# Shaping a nanobody against thioredoxin

The surface this nanobody covers is a patch of loops and the start of a helix around the active site of thioredoxin, a small redox protein. It offers an exposed tryptophan, several small nonpolar residues and stretches of backbone available for hydrogen bonding.

The target sequence is: MSSDKIVHLTDSSFDTDVLNAERPTLVDFWAEWCGPCKMIAPILDEIAEEYQDKLIITKLNIDENPGTAPKYGIRGIPTLLLFKNGEVAATKVGALSKGQLKEFLDANLS

The starting nanobody is: QVQLAESGGGLVQPGGSLRLSCSASGGTDGITIEGWYRQAPGKQRELVASINLRDGGRTNYADSVKGRFTISRDNVEKRVYLEMNNLKPEDTAVYYCNAERNLAHYWGQGTQVTVSS

Computed backbone of the complex, before any changes:
């Protein structure tokens, strides 16, 4: 079950919620048919709580919102893009453990 | 990164046949599952057929295509095929070749299949 701290994006809300966000924003590109995407969903729920002062966690369903993933060359899911000040600061493809996700975030959040 | 390329789509009449082909390149070692998904306008992408390369090549099919579609793989050429027979208008969709590798799903650009009178 998804945390209420996770922002669910649309193609039309992406600019406002990600590019214009005042805090670092992590975008999870996912789809219902994607098994590995389901593996990281509960991990993202936990991270959203633990990092709520440092990071905004968002999710974009690529089937419901087909316009954004191509703009960023997304050819595989799950893909995590970390945005800072409207620009991609880091990328990770594939399901991660919680420890691996925390390492990724800590290395890229100052 | 795995790169996938689909071909073989087109316009056919109901009852017709098509053969889709998919080539994979760019780090194909470690692919565990290959398959075909399709997406009709306004709908979510759905599984059509898959081959599990780690389970002896065991195949799986959506109920809507069983007996009409056949997935196969040429292990030498590393190509995946979807033979589609007795096509129906409801088979109209963009068909995507998919591969699972390193806990990620990858797809190609898709190929349009249109079944219409």
């Amino acid at each position: 079950m998804s945390s209420d701290k996770i922002v669910h994006l649309t193609d039309s809300s992406f600019d406002t919620d990600v590019l214009n966000a005042e805090r670092p924003t992590l975008v999870d590109f996912w789809a219902e048919w994607c098994g590995p995407c389901k593996m990281i969903a509960p991990i993202l729920d936990e991270i959203a709580e633990e990092y709520q002062d440092k990071l905004i966690i968002t999710k974009l369903n690529i089937d419901e919102n087909p316009g954004t993933a191509p703009k960023y060359g997304i050819r595989g899911i799950p893909t995590l893009l970390l945005f800072k000040n409207g620009e991609v600061a880091a990328t990770k493809v594939g399901a991660l453990s919680k420890g691996q996700l925390k390492e990724f975030l800590d290395a890229n959040l100052s | 990164q795995v790169q996938l390329a689909e071909s073989g789509g087109g316009l056919v009449q109901p009852g017709g046949s098509l053969r889709l082909s998919c080539s994979a390149s760019g780090g194909t070692d470690g692919i565990t599952i290959e398959g075909w998904y399709r997406q009709a306008p306004g709908k979510q992408r759905e599984l059509v057929a898959s081959i599990n390369l780690r389970d002896g090549g065991r195949t799986n099919y959506a109920d809507s295509v069983k007996g009409r579609f056949t997935i196969s793989r040429d292990n030498v050429e590393k190509r995946v095929y979807l033979e589609m027979n007795n096509l129906k208008p409801e088979d109209t969709a963009v068909y995507y070749c998919n591969a699972e590798r390193n806990l990620a799903h990858y797809w190609g650009q898709g190929t349009q299949v249109t079944v219409s009178s």

Residues are numbered sequentially along each chain, without an antibody numbering scheme. All structures and binding effects here are computed predictions, and none comes from a laboratory measurement.

At the start, the nanobody binds through its third hypervariable loop, CDR3, and the nearby framework. In CDR3, L103 lies against target A95, H105 against target W33, C34 and P36, and Y106 against target G76 and V93. Framework W107 nestles among target W33, I62, R75, G76 and I77. The backbones of L103, H105 and W107 hydrogen-bond to those of target A95, I77 and R75, respectively. Framework Y37 and R45 also flank target W33, R45 forms a backbone hydrogen bond with target D63, and Q44 meets target E32.

Each design is made from the best so far, the incumbent, and compared with it.

1. R101→K, in CDR3, gives a predicted gain in affinity. Both side chains are positively charged, and neither keeps a steady contact with thioredoxin. Elsewhere, binder Q44 loses touch with target E32, so the contacts do not explain the gain. The design becomes the incumbent, and K101 is carried forward.

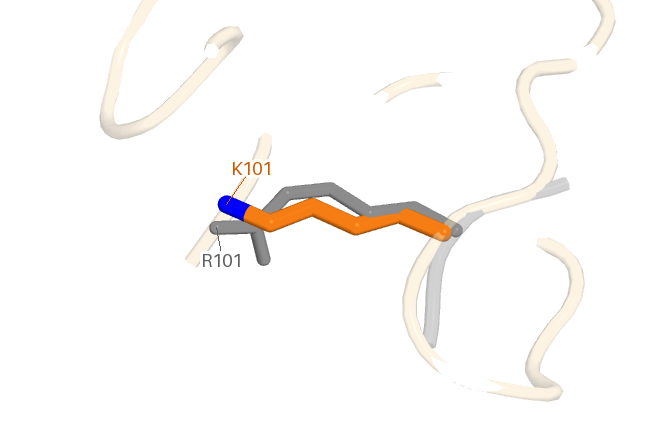
R101→K has no target residue near enough to draw; close-ups show the old side chain in gray, the new one in orange and target residues in blue. Here and below, any dashes link polar atoms that lie close in one sampled model; the text counts only contacts that most of the models share.

2. N98→F with Y106→K is predicted to impair binding severely. In the incumbent, N98 of CDR3 grazes target W33, while the Y106 ring covers target G76 and V93. The mutant cannot be placed reliably on the target, so its contacts are unknown. Trading a flat ring for a flexible, charged chain may be costly, but the added bulk at 98 could also contribute.

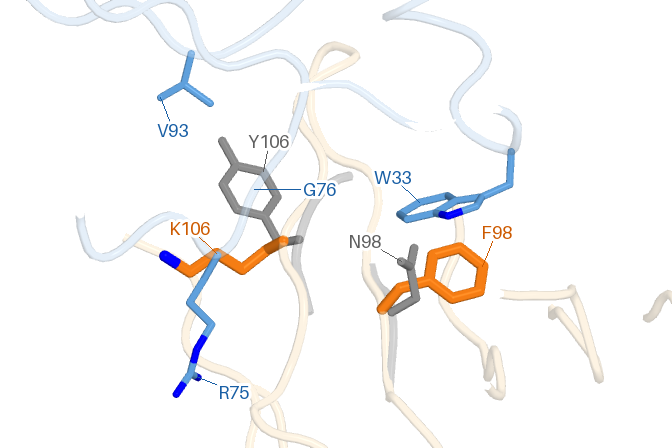
N98→F and Y106→K are overlaid on the incumbent's pose, with target W33, R75, G76 and V93.

3. With A104→V, predicted affinity is much lower. This CDR3 alanine only brushes target P36, I77, P78, V93 and G94. Valine presses against target G76 and V93, but binder Y106 loses those same partners, and L103 loses its backbone hydrogen bond to target A95. The branched side chain seems to crowd its neighbours out of position, so a light contact need not mean spare room.

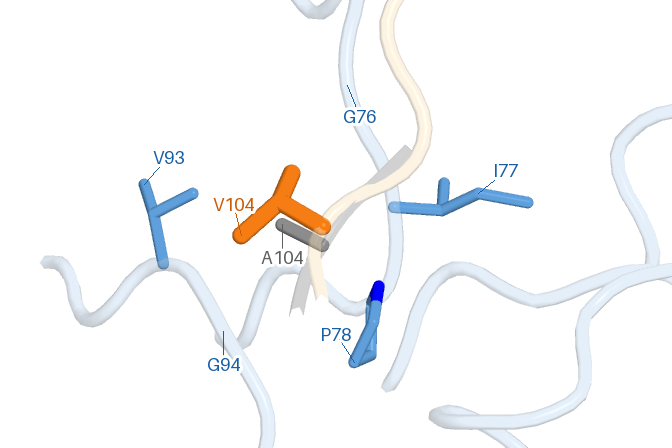
A104→V is shown with target G76, I77, P78, V93 and G94.

4. H105→I and Y106→D together bring a large predicted loss. The original rings cover target W33, C34 and P36 on one side and target G76 and V93 on the other. No trustworthy binding arrangement emerges for their replacements. Aspartate would bring a charge to a nonpolar patch, a plausible penalty, though this design cannot separate the two mutations.

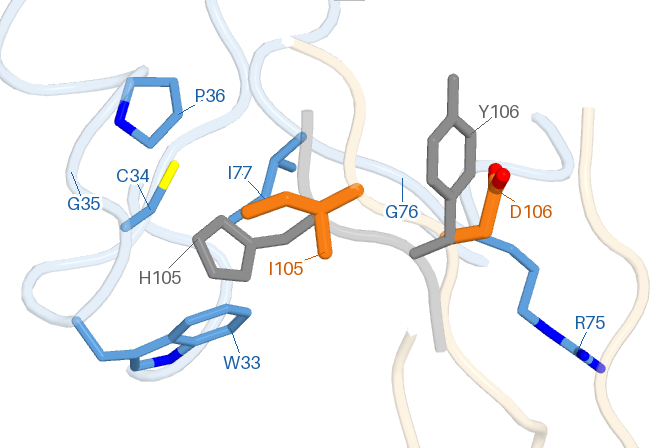
H105→I and Y106→D are overlaid on the incumbent's pose, near target W33, C34, P36, G76 and I77.

5. H105→F alone makes predicted affinity much lower. Phenylalanine still meets target W33 and P36 and keeps the backbone hydrogen bond to target I77, but the contact with target C34 disappears. An aromatic ring is apparently not enough: histidine's smaller, polar ring may fit beside the active-site cysteine in a way that phenylalanine's cannot.

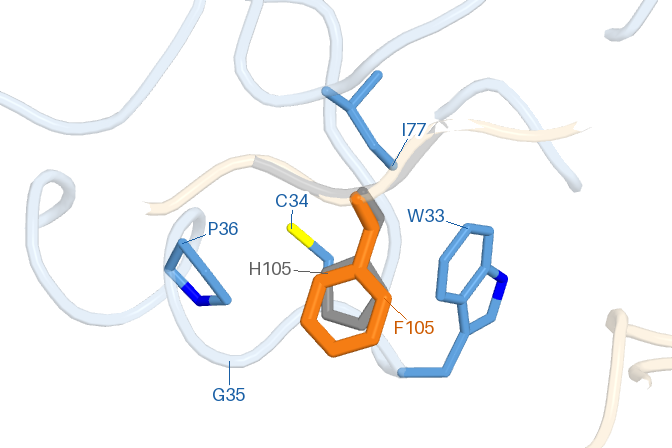
H105→F is shown with target W33, C34, G35, P36 and I77.

6. Combining N98→L with Y106→T produces a large predicted loss. The mutations replace a side chain at the edge of target W33 and the ring over target G76 and V93, and the resulting complex is too uncertain to interpret. Threonine keeps a hydroxyl but is probably too short to cover tyrosine's patch. Leucine's share of the loss is unknown.

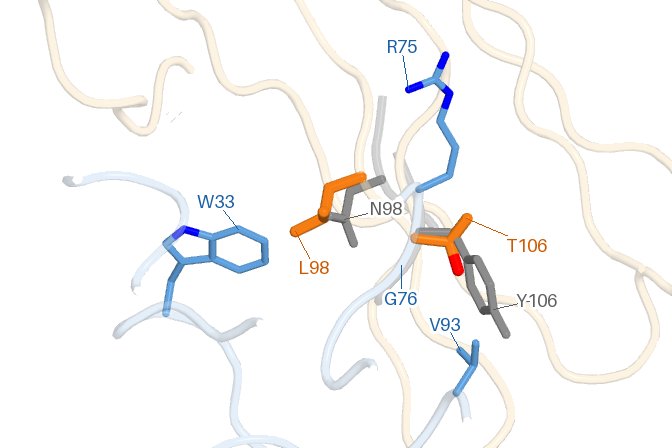
N98→L and Y106→T appear with target W33, R75, G76 and V93.

7. L103→I plus Y106→L is predicted to impair binding greatly. Isoleucine preserves both the contact and the backbone hydrogen bond with target A95, whereas leucine at 106 only skims target R75, G76 and V93. Binder W107 gains a contact with target I74, and R45 loses its hydrogen bond to target D63. Poorer coverage at 106 is a likely cause, suggesting that shape matters as well as hydrophobicity, although neither mutation is tested alone.

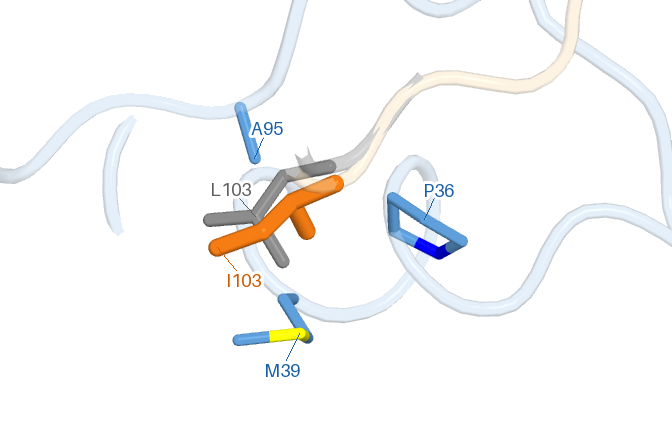
L103→I is shown with target P36, M39 and A95.

8. Y106→K, now by itself, gives a large predicted loss. With the ring over target G76 and V93 gone, the nanobody has no dependable modelled position. Lysine is therefore sufficient for a loss like that of design 2, perhaps because it offers no flat face and its charge is costly to bury. This leaves the effect of N98→F unresolved.

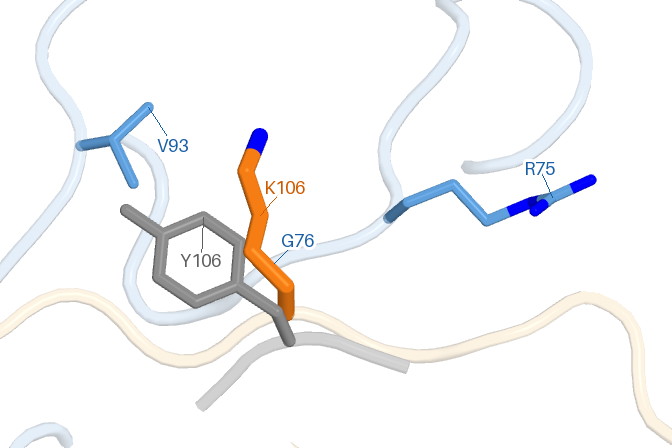
Y106→K is overlaid on the incumbent's pose, with target R75, G76 and V93.

9. For N102→V with A104→F, predicted affinity is far lower. CDR3 position 102 exchanges a glancing contact with target G94 for one with target P36. Phenylalanine spreads over target G76, I77, P78, V93 and G94, while binder Q44 gains a hydrogen bond to target E64 and binder Q109 reaches target R75. Yet Y106 loses its hold on target G76 and V93, as in design 3. Positions 104 and 106 appear to compete for the same surface.

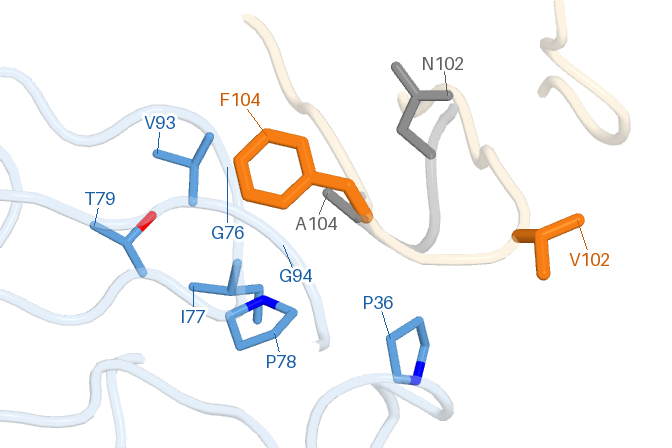
N102→V and A104→F appear with target P36, G76, I77, P78, V93 and G94.

10. H105→Y and Y106→H are predicted to impair binding sharply. The two rings trade places, and no reliable complex results. A reasonable inference is that their sites are not interchangeable: tyrosine may be too large beside target C34, histidine too small to span target G76 and V93, or both.

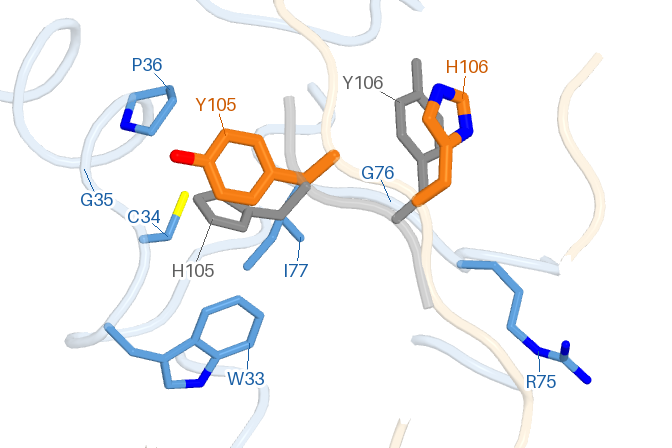
H105→Y and Y106→H are overlaid on the incumbent's pose, near target W33, C34, P36, G76 and I77.

11. L103→Y with A104→N leads to a large predicted loss. In the incumbent, leucine rests on target A95 and alanine sits close to target P78, V93 and G94. The mutant's placement is too doubtful to give new contacts. Crowding by asparagine would agree with the earlier changes at 104, but tyrosine may contribute too. Design 1 remains the incumbent.

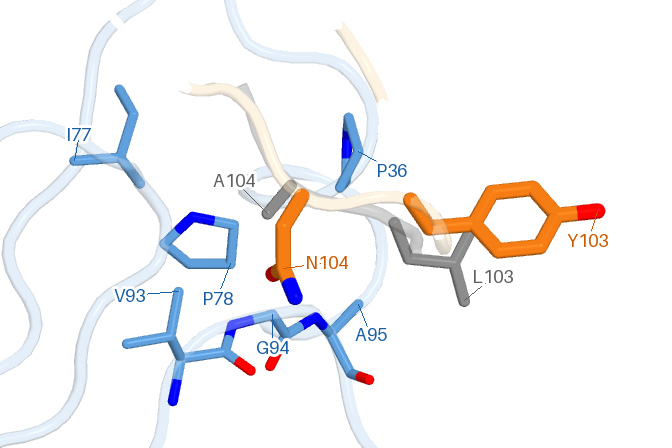
L103→Y and A104→N are overlaid on the incumbent's pose, with target P36, I77, P78, V93, G94 and A95.

12. With I33→K in the nanobody's CDR1 and R58→K in its CDR2, predicted affinity is higher. The first mutation replaces a hydrophobic side chain with a charged one, and the second conserves a positive charge. Neither position touches the target consistently before or after, so the contacts offer no explanation and neither mutation can take the credit. Both join K101 in the new incumbent.

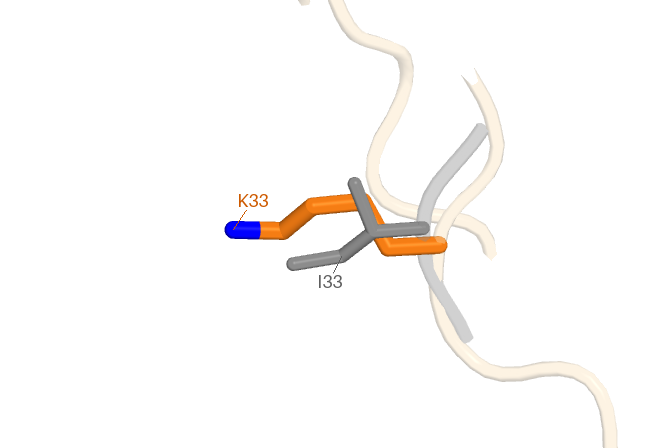
The nanobody's I33→K is shown, with no target residue near enough to draw.

13. L103→A together with H105→T gives a predicted loss. In this incumbent, L103 reaches target M39 as well as A95, and alanine keeps only A95. Threonine retains target W33 and C34 but gives up P36. The backbone hydrogen bonds at both positions survive, which suggests that the smaller side chains hold the loop in place while covering too little nonpolar surface.

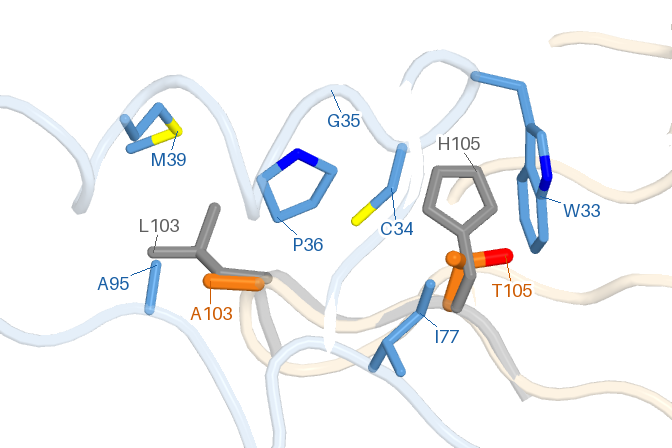
L103→A and H105→T appear with target W33, C34, P36, M39, I77 and A95.

14. L103→Q leaves predicted affinity about the same. Glutamine loses target M39 but keeps the contact and backbone hydrogen bond with target A95. The M39 contact thus looks dispensable, and position 103 can accept a polar side chain. That hints, without proof, that H105→T matters more in design 13. The incumbent keeps its leucine.

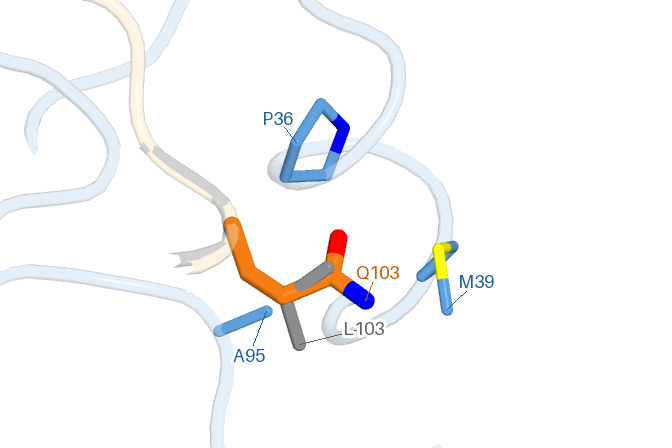
L103→Q is shown with target P36, M39 and A95.

15. R54→K with Y106→W is predicted to improve binding. Position 54, in CDR2, has no lasting target contact with either side chain. Tryptophan lies on target G76 and V93 just as tyrosine does. Glycine leaves its backbone exposed, and a broader ring may cover that flat spot more fully, although the gain cannot be assigned to either mutation alone. Both are carried into the new incumbent.

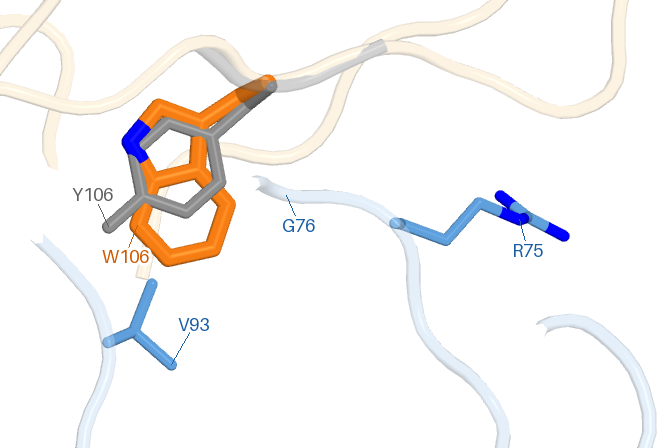
Y106→W is shown with target R75, G76 and V93.

16. With H105→I on its own, predicted affinity is lower. Isoleucine keeps histidine's contacts with target W33, C34 and P36 and the backbone hydrogen bond to target I77, so the contacts do not account for the loss. Taken with the other substitutions here, the result suggests that histidine's combination of compactness, flatness and polarity matters.

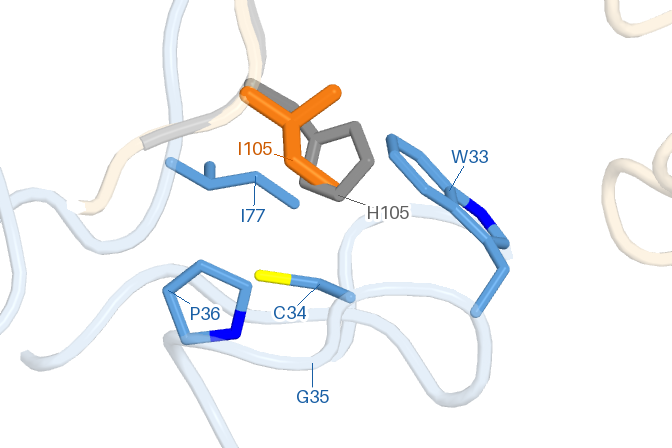
H105→I is shown with target W33, C34, G35, P36 and I77.

17. N98→V and A104→Y yield a large predicted loss. Valine gives up asparagine's faint contact with target W33. Tyrosine covers target G76, I77, P78, V93 and G94, and binder L103 picks up target P36 and M39, but W106 comes away from target G76 and V93. Although valine's role is not isolated, this repeats the pattern of designs 3 and 9, where a bigger residue at 104 seems to displace the ring at 106.

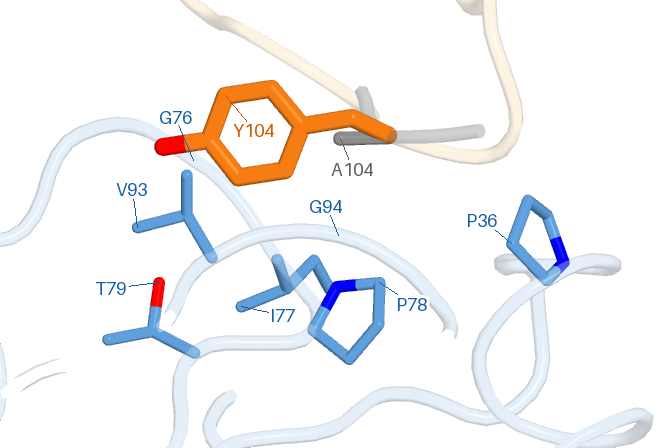
A104→Y is shown with target P36, G76, I77, P78, V93 and G94.

The best design overall is design 15, which carries I33→K, R54→K, R58→K, R101→K and Y106→W. Its predicted affinity is much higher than the starting nanobody's, and its interface is modelled with confidence.

Its sequence is: QVQLAESGGGLVQPGGSLRLSCSASGGTDGITKEGWYRQAPGKQRELVASINLKDGGKTNYADSVKGRFTISRDNVEKRVYLEMNNLKPEDTAVYYCNAEKNLAHWWGQGTQVTVSS

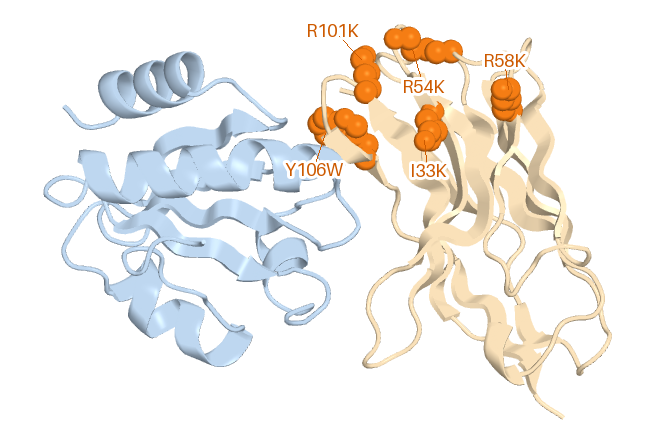
The final complex shows thioredoxin in pale blue and the nanobody in pale orange, with side chains that differ from the start as orange spheres.

Against this face of thioredoxin, the predictions favor a binder that surrounds target W33 and pairs with the exposed backbone nearby. Binder Y37, R45, H105 and W107 gather around that tryptophan, while positions 103, 105 and 107 hydrogen-bond to the backbones of target A95, I77 and R75. Binder Q44 and R45 also meet target D63. The framework residues are never mutated here, so their alternatives remain untested.

Within CDR3, the predictions favor a small alanine at 104, histidine at 105 and a large aromatic ring at 106, tyrosine or tryptophan, over target G76 and V93. Position 103 accepts leucine or glutamine with its backbone bond intact. The lysines away from the interface accompany predicted gains, but the contacts supply no rule for them. The changes to avoid are enlarging 104, replacing H105, and putting a charged, small or aliphatic side chain at 106. Extra contacts bring no predicted benefit here when they come at the expense of that ring.